# Editing a nanobody against the ribonuclease P protein of Alcanivorax borkumensis

Let us begin with a phenylalanine. It sat on a helix of our target, the protein component of ribonuclease P from Alcanivorax borkumensis, and all three binding loops of the starting nanobody met at its ring. Every structure and binding effect here was computed with a model rather than measured.

Here is the target: MPISQAFTRQHRLLTGPQYQTVFDQPEWKVGLGGYLLLVTRNSQPHPRLGLVIGRKRVKRAVDRARIKRRVREQFRCRQQELAGLDIILLVRGRIENPNPNQVTLDITRLFDKLLAKCRQA

And the starting nanobody: EVQLLESGGGEVQPGGSLRLSCAASGFISDILYMSWYRQAPGKQREWVSTIYHDDQIFYAESVKGRFTISRDNAKNTLYLQMSSLRAEDTAVYYCAAIAESPVSYPFRKYWGQGTLVTVKP

The two are predicted to dock like this:
């Protein structure tokens, strides 16, 4: 199988049931600051990503877009290690005036924590 | 803790409309998403619609195009606008919320008491 780092429609959670399965039956929950990853196993040959970033948690649209971009970048770069996982990134706390470099660091660390938990299983 | 109270149920003719409300109180800042479910006599409770705190919305196929979920954040109230009602929509409708718990606990699911919708044959 060729190694792919593409982020396509097949790599997205797209339906209510797909999202609800991850929320209702998470195998792992990994938090850092105001960010939370919820993860469950899937039966697909590739991982899938969903995002829940509300304007009450991150007020400015540009900041929400930046967070989405960083999460997608980390997901895309780690696809082999995330194989078989459905993942939701949600913002659970209020994030005021997010520093772009800190967002990158926090999202990177968050995915590092997730992969560490997966290896323990 | 989160408390949920549904209202707006009643009797309606086929093709009619009703609007259900679900007032949320307590630790509502912890709510990640809210859903409507329904349970017809002798059947299992079934999912109807969900709205996440970032306003992503999903519907069951059986109600898509006829029901509209919405939220008034100022009133902390969830709505379900039902139109083109059919006999098979007769059920007790329940509001549900999924909320964060302390880090050491899983997510908690809260239910309202339900409101009866009867669509006369």
């Amino acid at each position: 199988m060729p190694i792919s780092q593409a982020f396509t429609r097949q790599h997205r959670l797209l339906t209510g049931p797909q999202y609800q399965t991850v929320f209702d039956q998470p195998e792992w929950k990994v938090g850092l600051g105001g960010y939370l990853l919820l993860v469950t196993r899937n039966s697909q040959p590739h991982p899938r990503l969903g995002l829940v970033i509300g304007r009450k948690r991150v007020k400015r649209a540009v900041d929400r877009a930046r967070i989405k971009r960083r999460v997608r970048e980390q997901f895309r770069c780690r696809q082999q290690e995330l194989a078989g996982l459905d993942i939701i990134l949600l913002v659970r706390g209020r994030i005021e005036n997010p520093n772009p470099n800190q967002v990158t660091l926090d999202i990177t660390r968050l995915f590092d924590k997730l992969l560490a938990k997966c290896r323990q299983a | 803790e989160v408390q949920l109270l549904e209202s707006g149920g009643g009797e309606v003719q086929p093709g009619g409309s009703l609007r259900l409300s679900c007032a949320a109180s307590g630790f509502i800042s912890d709510i990640l998403y809210m859903s409507w479910y329904r349970q017809a006599p002798g059947k299992q409770r079934e999912w109807v619609s969900t709205i996440y705190h970032d306003d992503q919305i999903f519907y069951a196929e059986s109600v898509k195009g006829r029901f509209t979920i919405s939220r008034d954040n100022a009133k902390n109230t969830l709505y379900l606008q039902m139109s083109s009602l059919r006999a098979e929509d007769t059920a007790v409708y329940y509001c549900a919320a999924i909320a964060e718990s302390p880090v050491s606990y899983p997510f908690r699911k809260y239910w309202g008491q339900g409101t009866l919708v009867t669509v006369k044959p």

Numbering runs sequentially along each chain, without an antibody scheme, and our phenylalanine was target F23. Each mutant was built on and compared with the reference, the best design up to that point. All edits were to the nanobody.

## D54I/Q56V/Y105W

In CDR2, D54 lay against target V52 and I53 and hydrogen-bonded to the I53 backbone, while Q56 bonded to target Y19 and the L51 backbone. In CDR3, Y105 made a backbone hydrogen bond with target K29.

Predicted binding was weaker, so the reference stayed. The mutant could not be placed reliably. Isoleucine and valine side chains cannot hydrogen-bond, which may have mattered, but no edit was isolated.

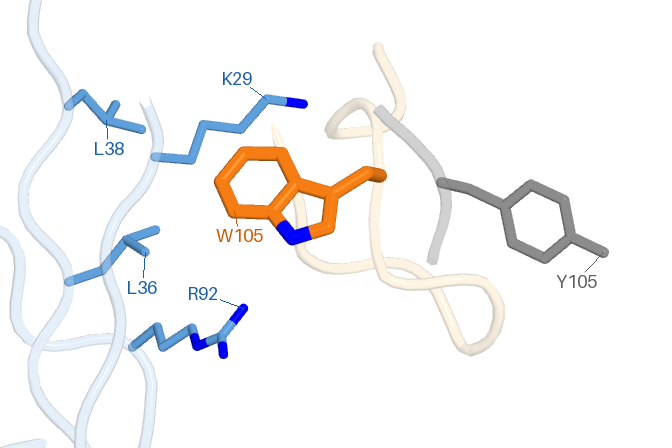
Y105W near target K29, L36, L38 and R92, with the old side chain gray, the new one orange and target residues blue. Dashes in these pictures mark polar contacts in a single prediction; the text follows the consensus of the predictions, so the two can differ.

## Y105E

This mutant changed only the tyrosine with the backbone bond to target K29. The predicted effect was neutral, and the edit was set aside. Glutamate formed a salt bridge with that lysine, but nanobody Q56 lost its bond to target Y19. Gains and losses may have cancelled.

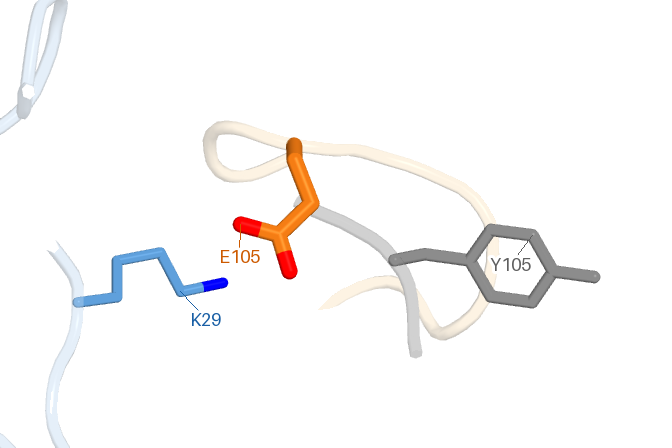
Y105E beside target K29, with the old nanobody laid onto the new pose.

## E100V/F107L

Staying in CDR3, E100 had a salt bridge with target R92, and F107 rested on target F23 and L38. The predicted effect was probably negative, and the reference held. Without a dependable pose, contacts could not tell us which edit was responsible.

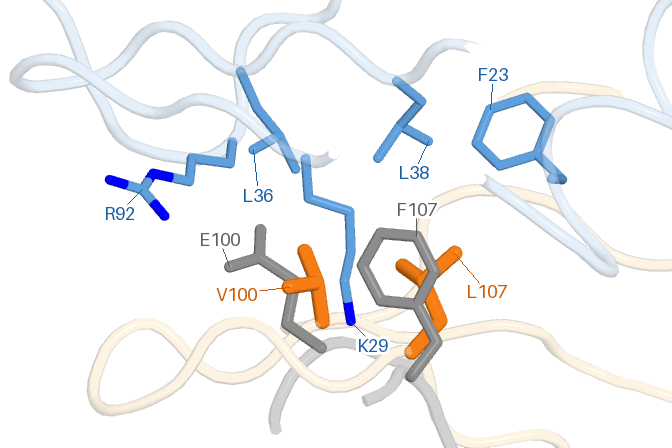
E100V/F107L among target F23, K29, L36, L38 and R92.

## E100G/P106D

Here glycine replaced the glutamate paired with target R92, and aspartate replaced a proline that only grazed target K29. Predicted binding was about the same, and neither edit was kept.

The bridge from position 100 vanished, but D106 paired with target K29, and nanobody D30 with target R57 and R92. These new charge pairs may have compensated.

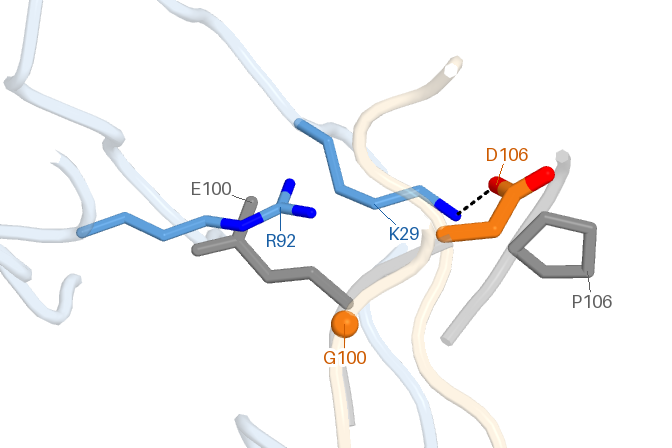
E100G/P106D with target K29 and R92.

## Y52E/D54I/F107N

Y52 nestled among target Y19, F23 and V52, D54 bonded to the target I53 backbone, and F107 touched target F23 and L38. Predicted binding was probably weaker, and the mutant was dropped. No trustworthy pose emerged. Polar replacements for aromatic rings plausibly suited this hydrophobic patch poorly, though D54I could also have contributed.

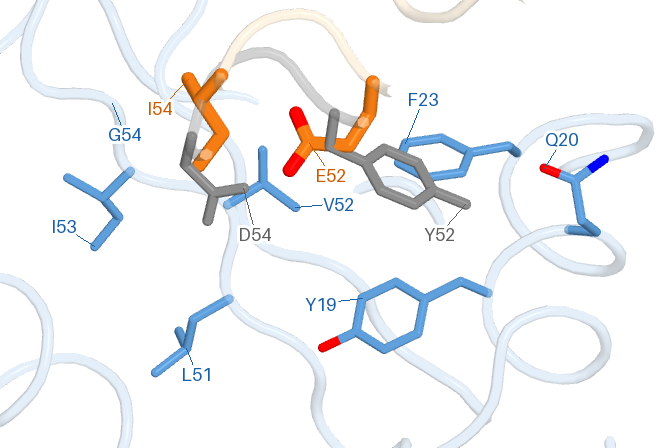
Y52E/D54I near target Y19, F23, V52 and I53.

## I31W

Turning to CDR1, I31 only brushed target R57. Tryptophan left predicted binding essentially unchanged and was not retained. The large ring found no lasting contact, while polar interactions elsewhere came and went. This position seemed to lie at the margin of the interface.

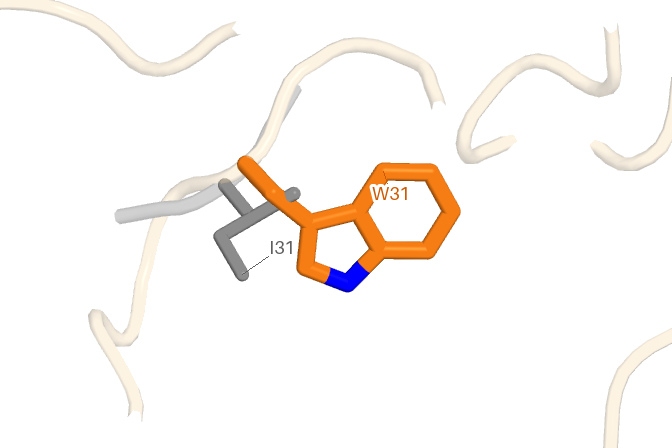
I31W, with no target residue close enough to draw.

## I98L

I98, in CDR3, scarcely reached target D24. With leucine, the predicted effect was neutral, leaving the starting design as the reference. L98 settled against target F23, but nanobody Y33 lost its contact with that ring and other CDR1 contacts shifted, apparently for no net gain.

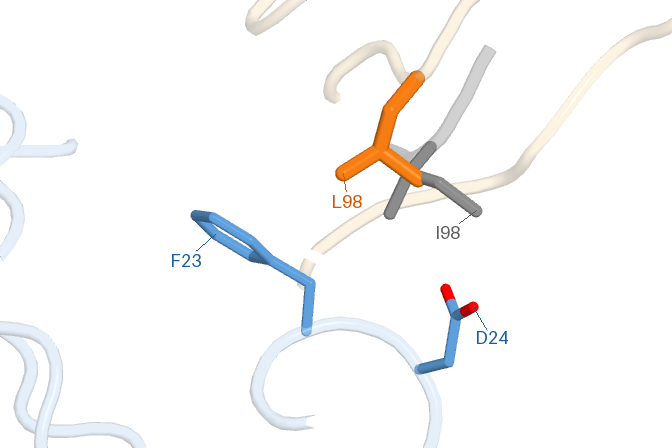
I98L beside target F23 and D24.

## F107L

Now the ring lying on target F23 and L38 became leucine, with no accompanying edit. Predicted binding was stronger, and this mutant became the reference.

L107 still touched target L38 but no longer F23, so the contacts alone did not explain the gain. Perhaps a smaller hydrophobic side chain fitted more easily. In hindsight, the probable loss with E100V/F107L pointed to the valine or to the combination.

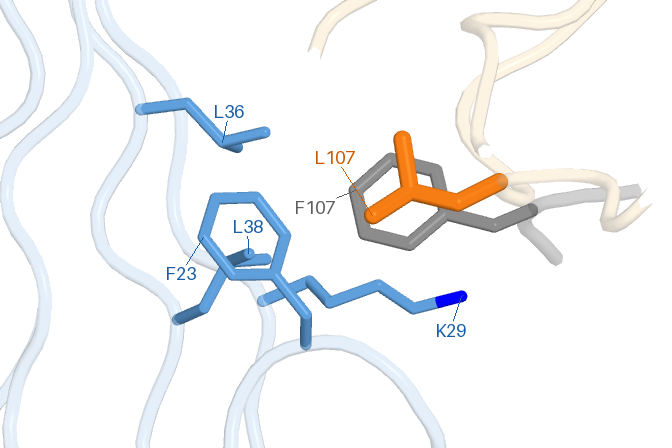
F107L among target F23, K29, L36 and L38.

## L32I/V103Y/Y105E

In the new reference, L32 leaned on target F23 and L90, V103 had no consistent partner, and Y105 touched and hydrogen-bonded to target R92. The predicted effect was positive, and all three edits were carried forward.

I32 kept the same partners. Y103 spread across target G31, L36 and R92 and took over the bond to R92, while E105 made a backbone bond with target K29. Nanobody L107 also regained target F23. Since Y105E alone had been neutral on the starting design, the new tyrosine was a tempting explanation, but no mutant isolated it.

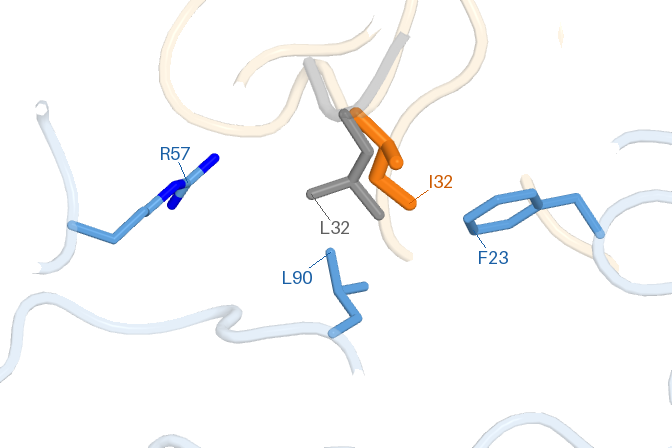
L32I with target F23, R57 and L90.

## S29D/I98R

S29, in CDR1, made a backbone hydrogen bond with target R57, and I98 by now had no stable contact. Predicted binding was much stronger, and both edits entered the reference.

D29 preserved the backbone bond and brought negative charge near a basic target loop. R98 lay along target F23 and formed a salt bridge with D24. Arginine has a hydrocarbon stem and a charged tip, so it could serve both neighbours, whereas leucine had offered only packing. That chemistry likely helped, although the gain belonged to the pair of edits.

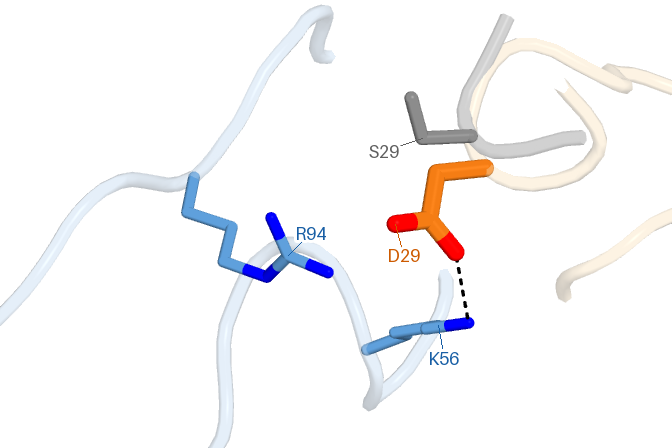
S29D near target K56 and R94.

## Y33F

Y33, in CDR1, touched target Q20 and F23 and hydrogen-bonded to Q20. Removing just its hydroxyl had a negative predicted effect, so tyrosine stayed.

F33 kept target F23 but lost Q20. Nanobody R98 also slipped off target F23, and L107 off target L38. The hydroxyl probably anchored the ring to the helix and helped position the surrounding contacts.

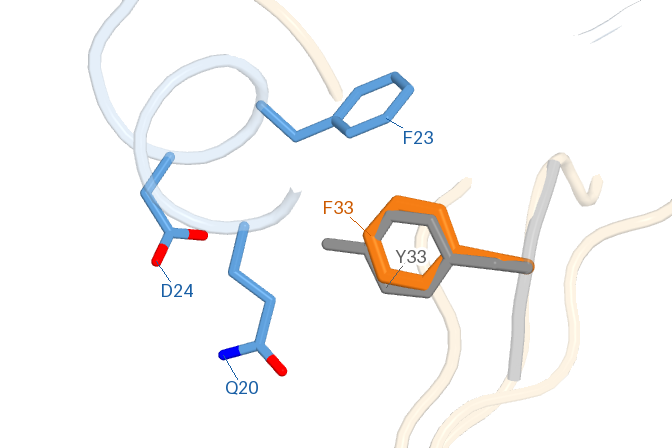
Y33F beside target Q20, F23 and D24.

## Y33F/S101G

This mutant removed the same hydroxyl, bonded to target Q20, along with a CDR3 serine bonded to target K29. Predicted binding was much weaker, and the reference stood.

Both bonds disappeared, as did the bridge from nanobody E100 to target R92 and the packing of I32 and R98 against target F23. Some new polar contacts formed, apparently without making up the loss. Because the drop exceeded that of Y33F alone, glycine seemed to add a cost, perhaps by loosening the loop.

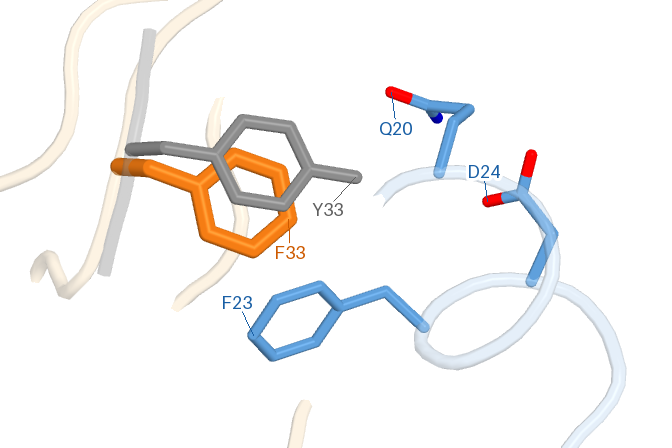
Y33F in the double mutant, with target Q20, F23 and D24.

## S101G/P102R

Both original residues hydrogen-bonded to target K29, the proline through its backbone. The predicted effect was probably negative, and neither edit was adopted. G101 merely skimmed target R92, and R102 found no steady partner. Serine and proline may have held the loop in shape, and arginine may also have been unwelcome beside these basic residues.

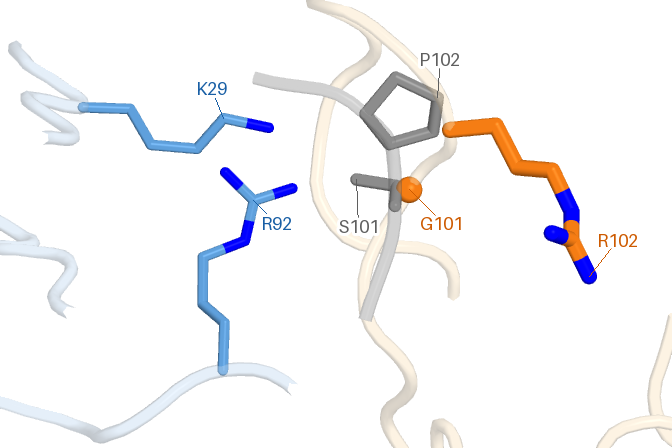
S101G/P102R near target K29 and R92.

## R98L/E100T/K109R

R98 touched target F23 and paired with D24, E100 paired with target R92, and K109 lay just within reach of target Q20 and D24. For this mutant, predicted binding was probably weaker, so the reference remained.

L98 and T100 kept the packing but lost their salt bridges. R109 picked up target D24, which seemingly did not replace them, though the three effects could not be separated.

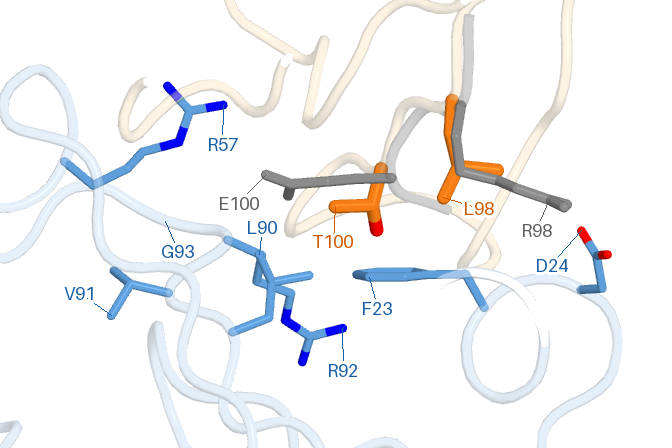
R98L/E100T with target F23, D24, R57, L90 and R92.

## What this target wants from a binder

The best design carried S29D/L32I/I98R/V103Y/Y105E/F107L, with a confidently modelled interface and much stronger predicted binding than the start.

Its sequence was: EVQLLESGGGEVQPGGSLRLSCAASGFIDDIIYMSWYRQAPGKQREWVSTIYHDDQIFYAESVKGRFTISRDNAKNTLYLQMSSLRAEDTAVYYCAARAESPYSEPLRKYWGQGTLVTVKP

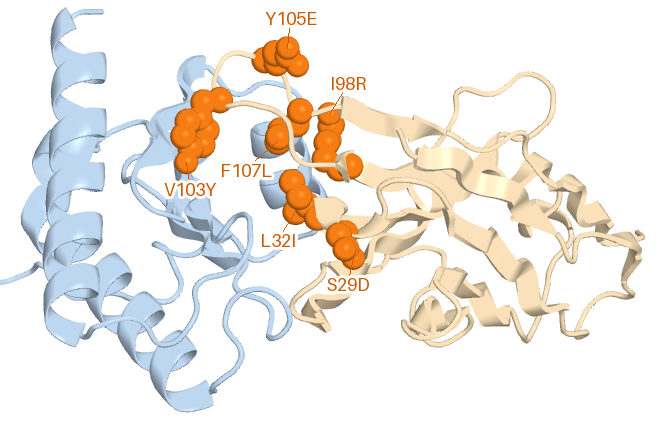
The whole final complex, with the target pale blue, the nanobody pale orange and side chains that differ from the start as orange spheres.

So what did the predictions favor? Around target F23, they favored a hydrophobic collar of nanobody I32, Y33, Y52 and L107, with leucine preferred to phenylalanine at 107. Along the same helix, they favored side chains that could both pack and make a polar contact: tyrosine at 33 for target Q20 and, apparently, arginine at 98 for target D24.

Nanobody W47 and F58 covered the start of that helix but were never varied, while D54 and Q56 bonded to the target backbone. Toward the basic residues, the favored design placed D29 by target R57, E100 against R92, and S101, P102, Y103 and E105 in hydrogen bonds with K29, mostly through the backbone.

The predictions argued against removing the hydroxyl at 33. Less firmly, because the edits came in groups, they disfavored glycine at 101, hydrophobic replacements at 54 and 56, polar replacements at 52 and 107, and giving up the charges at 98 and 100 together. And a new salt bridge did not guarantee stronger predicted binding, so we always had to ask what the rest of the interface had lost.